The target is a CoA-binding domain-containing protein, or possibly one domain of it: MRTAQQILADSAVIAVVGASRDPRKAAHGVPLQMQQYGWRIIPVNPTVDELFGERAYATLADIPHPVDLVDVFRPAADAVQVVRDAAAIGAPAVWLQLGIVSAEARRIAEEAGMDYVEDRCLIVERAAAGLTRLS

The starting design is an 88-residue minibinder: MMTVKELKNNSVDITYDVKSLEKLQSVALDLIELSKTKEVSEKAKKLFEQYEESVKDIFKIKDDDEQILALKEMLAMGIPIAAREIKE

Folding the sequences together gives this model.
Amino acid sequence: MRTAQQILADSAVIAVVGASRDPRKAAHGVPLQMQQYGWRIIPVNPTVDELFGERAYATLADIPHPVDLVDVFRPAADAVQVVRDAAAIGAPAVWLQLGIVSAEARRIAEEAGMDYVEDRCLIVERAAAGLTRLS
Amino acid sequence: MMTVKELKNNSVDITYDVKSLEKLQSVALDLIELSKTKEVSEKAKKLFEQYEESVKDIFKIKDDDEQILALKEMLAMGIPIAAREIKE
Repeated sequence: MRTAQQILADSAVIAVVGASRDPRKAAHGVPLQMQQYGWRIIPVNPTVDELFGERAYATLADIPHPVDLVDVFRPAADAVQVVRDAAAIGAPAVWLQLGIVSAEARRIAEEAGMDYVEDRCLIVERAAAGLTRLS
Repeated sequence: MMTVKELKNNSVDITYDVKSLEKLQSVALDLIELSKTKEVSEKAKKLFEQYEESVKDIFKIKDDDEQILALKEMLAMGIPIAAREIKE
């Protein structure tokens, strides 16, 4: 199982489930900052058509290409199904953001062979490791 | 008051390990004061104004655990910007 920082270092395309258009929310600011450092962000939110200059998709299954990481900004009760959906599309890793923990989500991810992170923040781990995808 | 260097160096501990509401409030206020008293770009000034408005709203949250998470999220977003944009 890769560490959180190894997952980020290996990832180029991140699907963000629960991405928000509200600039005050972490579900907006975190993916935006990752994009500013060169990661491609695919928003997954059925209530928006576009975010961060990318087409948004209603579900993970709607994304027409592979993703390297599924990042989750949904309550723990919803996260279990998101992890199942991530497994179904063959994502190699799933990441639950700050404050989101679920023993069941972890079990499902591990049984599917996905790397699993919970209660961590993408941009904090990016900064701690000094990672960038900008040249 | 924490410096920009201290915020950067302790970002992981602040985000993941600090559980004191009072401590997180103090760090959030330190970040905002640094953004006002140090040299920052015009673009960064606008970002820190948005964060200050967010801090004011977050302080109104009555549930301590809910406010702690909101402060951690705000600091997770703001400390990397402070480390990049504020000149000490």

The site spans target helices and loops. The binder's first helix sets Thr15 and Tyr16 against target Leu98 and Val124. Its fourth helix places Leu69 by target Leu98 and Gly99, Glu73 by Ala26, and Met77 along Lys25, Ala26 and Gly29.

All structures and binding outcomes here come from computer prediction, not measurement. Each design is built on and compared with the template, the best design so far.

What does Ile81Val, in the binder's fourth helix, do?

Result: Predicted affinity increases greatly. Both side chains only graze target Gln33, so the contacts do not explain why the smaller one is favored. Val81 enters the template.

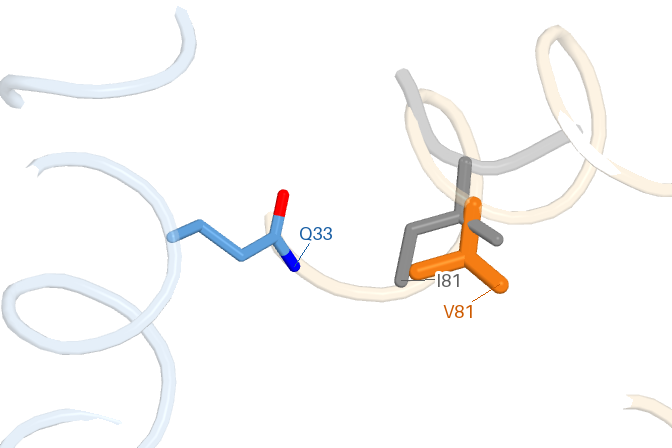
Ile81Val beside target Gln33, with the old side chain gray, the new one orange and target residues blue. Only one of the repeated predictions is pictured each time, with dashes for its possible hydrogen bonds; the text follows the consensus of the predictions, so the two can differ.

How does Ala70Arg, in the same helix, fare?

Result: It outperforms the template in silico and is carried forward. Neither residue makes steady contact with the target, so any benefit is presumably indirect.

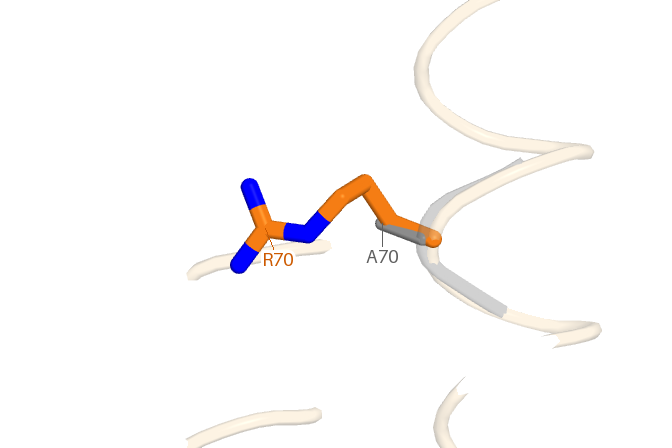
Ala70Arg, with no target residue near enough to draw.

What follows from Met77Glu?

Result: Predicted affinity falls sharply. Methionine lies against target Lys25, Ala26 and Gly29, with a backbone hydrogen bond to Gln33. Glutamate yields no reliable bound structure, perhaps because this largely nonpolar patch accommodates a charge poorly.

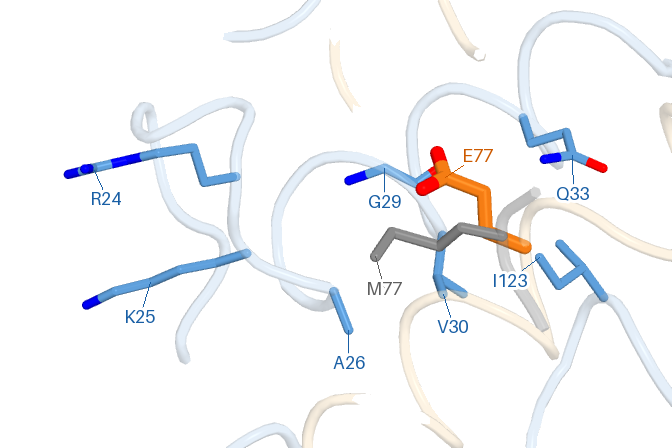
Met77Glu among target Lys25, Ala26, Gly29 and Gln33.

And the opposite charge, Met77Arg?

Result: This design underperforms badly in silico, and again the binder cannot be placed with confidence. Since both charges fare poorly, methionine's flexible, nonpolar chain is probably what suits the patch.

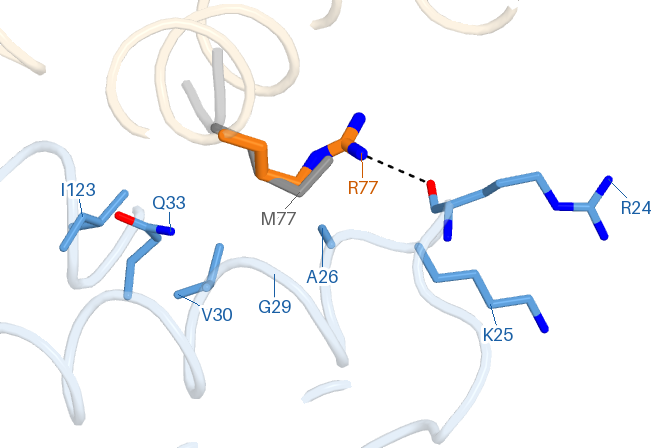
Met77Arg among target Lys25, Ala26, Gly29 and Gln33.

What happens when Ser54Tyr, in the third helix, is paired with Leu69Gln?

Result: Predicted affinity decreases. Ser54 only brushes target Arg24, whereas tyrosine rests against Pro23 and Arg24. Gln69 trades leucine's packing on target Leu98 and Gly99 for a hydrogen bond to the Leu98 backbone. Lost nonpolar contact may be the cost, but the two substitutions cannot be separated.

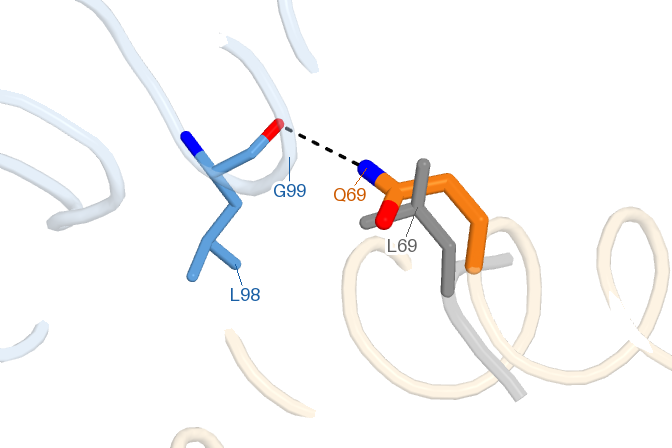
Leu69Gln beside target Leu98 and Gly99.

How do Pro80His and Arg84Ser, late in the fourth helix, perform together?

Result: The pair underperforms in silico. Proline skims target Gln33, while histidine leans on Ala127. Serine loses arginine's hydrogen bond to target Tyr37, and binder Met77 gains contact with Val30. Either substitution could be responsible.

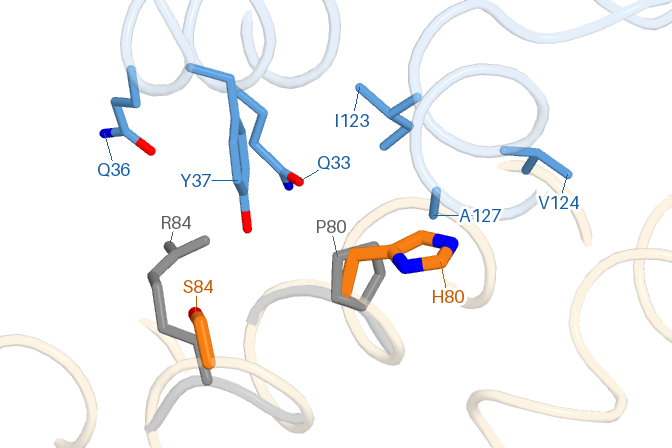
Pro80His and Arg84Ser near target Gln33, Tyr37 and Ala127.

What does Arg84Asp do alone?

Result: Predicted affinity is essentially unchanged, and the template stays. Aspartate also hydrogen-bonds to target Tyr37, and binder Met77 again reaches Val30. A tyrosine hydroxyl can donate or accept a hydrogen bond, which may explain why either charge serves.

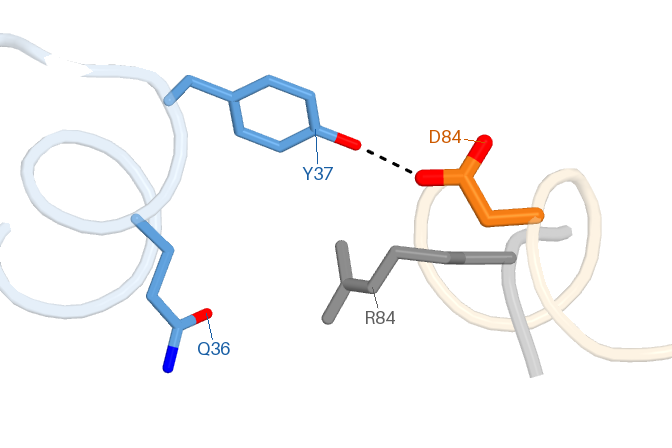
Arg84Asp near target Gln36 and Tyr37.

What about Pro80Arg?

Result: A large drop in predicted affinity follows. Arginine, like proline, only grazes target Gln33, but the binder settles into a different pose. Proline's compact shape or its effect on the helix may matter, though the local contacts do not say.

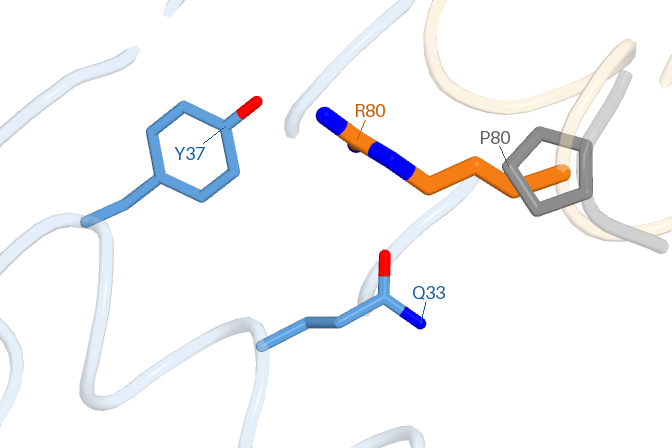
Pro80Arg near target Gln33 and Tyr37, with the old binder overlaid on the new pose.

How does Leu69Pro compare with the template?

Result: It underperforms in silico. The packing against target Leu98 and Gly99 disappears and the pose changes. Proline lacks leucine's reach and may also distort the helix.

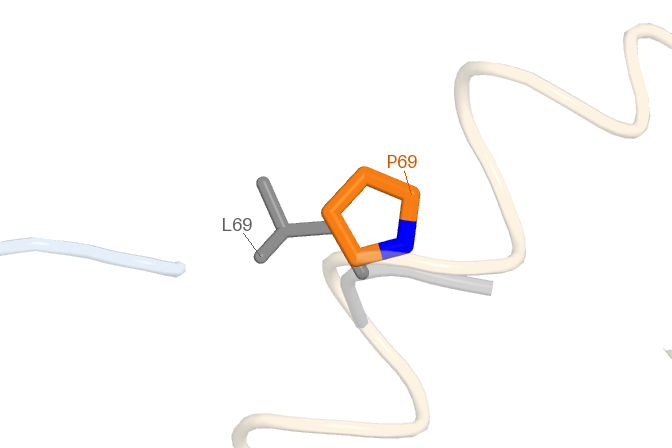
Leu69Pro, with the old binder overlaid on the new pose and no target residue near enough to draw.

What comes of Asn10Glu in the first helix with Gly78Phe in the fourth?

Result: The design roughly matches the template in silico and is not kept. Neither position steadily touches the target before or after, although binder Leu69 loses contact with target Gly99.

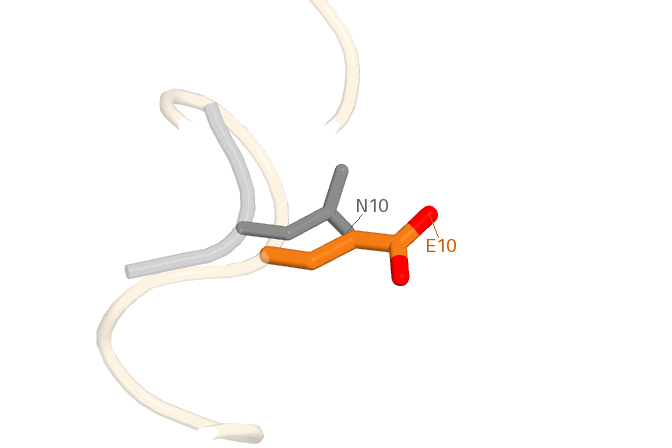
Asn10Glu, with no target residue near enough to draw.

What is the effect of Ser11Tyr plus Glu73Lys?

Result: Predicted affinity decreases steeply. In the template, Ser11 lightly touches target Val124 and Glu73 rests on Ala26; the new design has no dependable pose. Tyrosine may crowd the interface, or lysine may be repelled by target Arg24 and Lys25, but neither is tested alone.

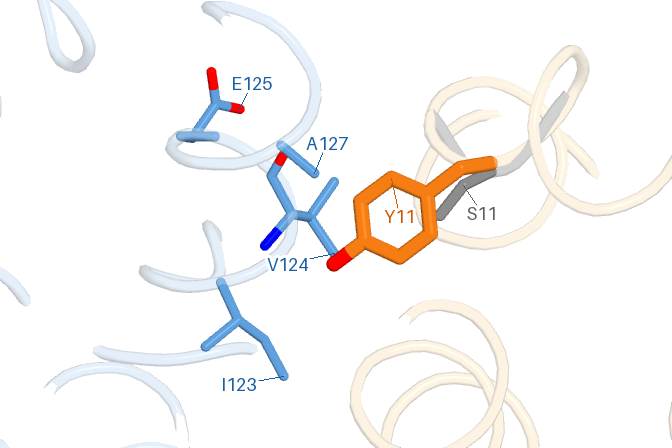
Ser11Tyr near target Ile123, Val124 and Glu125, with the variant overlaid on the template's pose.

How does Thr15Leu combined with Leu69Ala fare?

Result: It underperforms by a wide margin in silico. Leu15 keeps threonine's contact with target Val124 but not with Leu98, and Ala69 loses both Leu98 and Gly99. Withdrawing from Leu98 at both positions plausibly hurts, though each substitution's share is unknown.

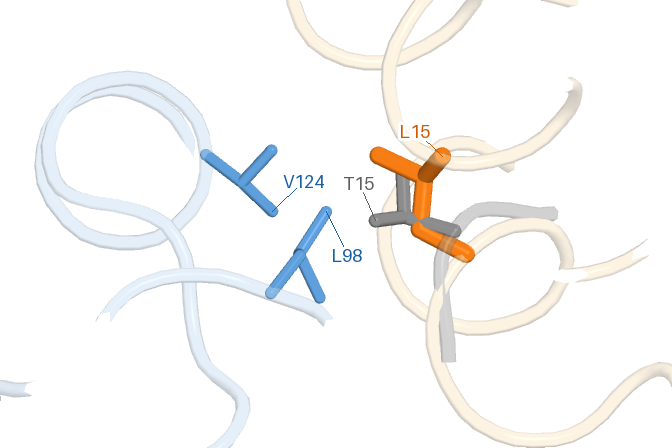
Thr15Leu beside target Leu98 and Val124.

What does Tyr16Trp, in the first helix, change?

Result: Predicted affinity is much lower. Tyrosine nestles among target Leu98, Arg120, Val124 and Glu125, hydrogen-bonding to Glu125 and the Cys121 backbone. Tryptophan gives no trustworthy pose, probably because it is bulkier and lacks the hydroxyl.

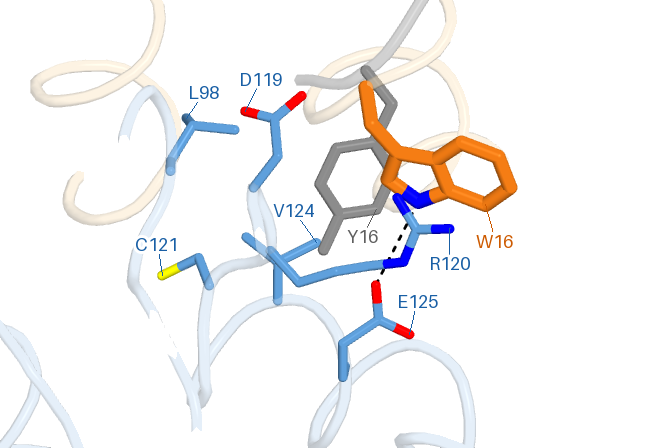
Tyr16Trp among target Leu98, Arg120, Cys121, Val124 and Glu125.

And next door, Thr15Ser?

Result: Predicted affinity holds about level, and threonine stays. Serine keeps the contact with target Val124 and gives up Leu98. That loss alone therefore seems tolerable, and probably cannot account for the Thr15Leu and Leu69Ala outcome by itself.

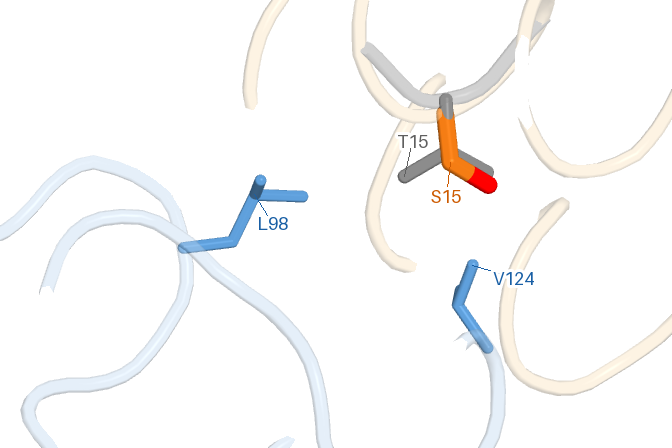
Thr15Ser beside target Leu98 and Val124.

What do Gln50Met and Lys56Glu, both in the third helix, do together?

Result: The pair outperforms the template in silico, and both are carried forward. Gln50 has no steady target contact, whereas methionine lies against Pro23 and Arg24, whose ring and aliphatic stem suit a nonpolar partner. Position 56 stays out of contact, but its new negative charge could favor this basic target loop, so neither substitution earns sole credit.

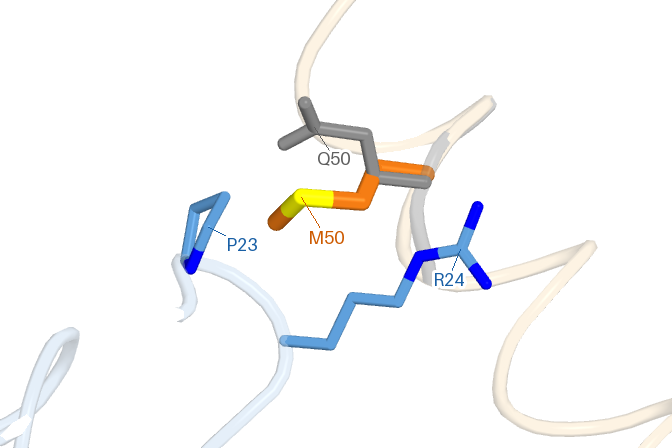
Gln50Met beside target Pro23 and Arg24.

How does Met77Glu fare on this updated template?

Result: Predicted affinity decreases greatly. Glutamate retains target Gly29 and the backbone hydrogen bond to Gln33, but loses Lys25, Ala26 and Ile123, the last of which methionine also reaches in this template. Binder Ala76 gains contact with target Cys121. The comparison suggests that side-chain packing at position 77 matters beyond the backbone bond.

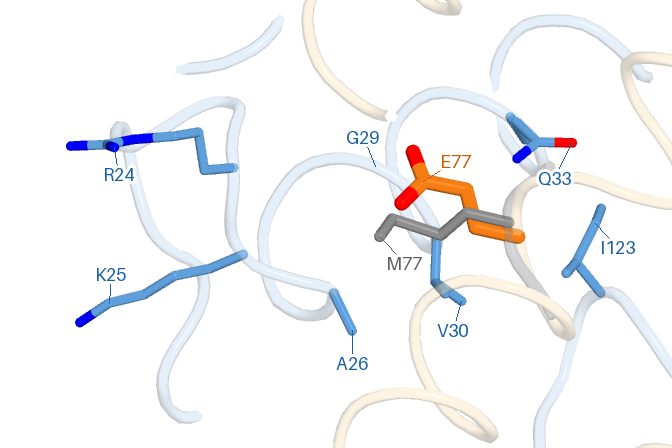
Met77Glu among target Lys25, Ala26, Gly29, Gln33 and Ile123.

The best design overall carries Gln50Met, Lys56Glu, Ala70Arg and Ile81Val. It far outperforms the start in silico, with a confidently predicted interface: MMTVKELKNNSVDITYDVKSLEKLQSVALDLIELSKTKEVSEKAKKLFEMYEESVEDIFKIKDDDEQILRLKEMLAMGIPVAAREIKE

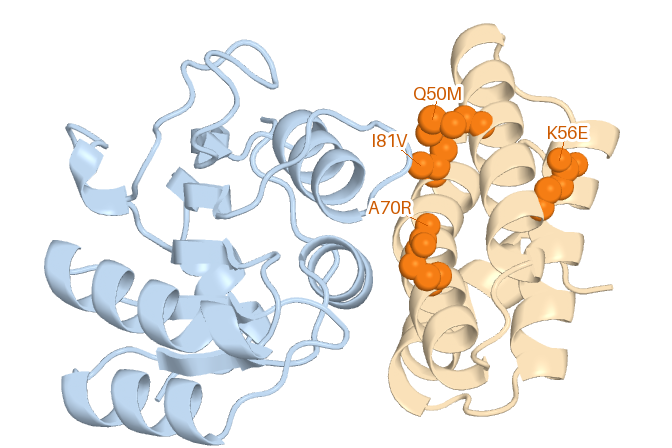
The final complex, with the target pale blue, the binder pale orange and side chains differing from the start as orange spheres.

For this target, the predictions favor an interface built around binder Tyr16 and Met77. Position 16 wants an aromatic ring with a hydroxyl, fitted between target Leu98 and Val124 and hydrogen-bonded to Cys121 and Glu125. Position 77 wants a flexible, nonpolar chain across target Lys25, Ala26, Gly29 and Ile123. Leucine is favored at binder position 69, against target Leu98 and Gly99, and a small threonine or serine suffices at 15, against Val124.

Around this core, the best model has binder Met50 on target Pro23 and Arg24, Glu53 and Asp57 forming salt bridges with Arg24, and Glu73 on Ala26. Binder position 84 accepts arginine or aspartate as a partner for target Tyr37. Val81 and Arg70 are also favored, for reasons the contacts do not reveal.

The predictions disfavor a charge at binder position 77, tryptophan at 16, arginine at 80 and proline at 69. Every design that replaces Leu69 or Pro80 underperforms in silico, as does Ser11Tyr with Glu73Lys, though the paired substitutions leave individual blame uncertain.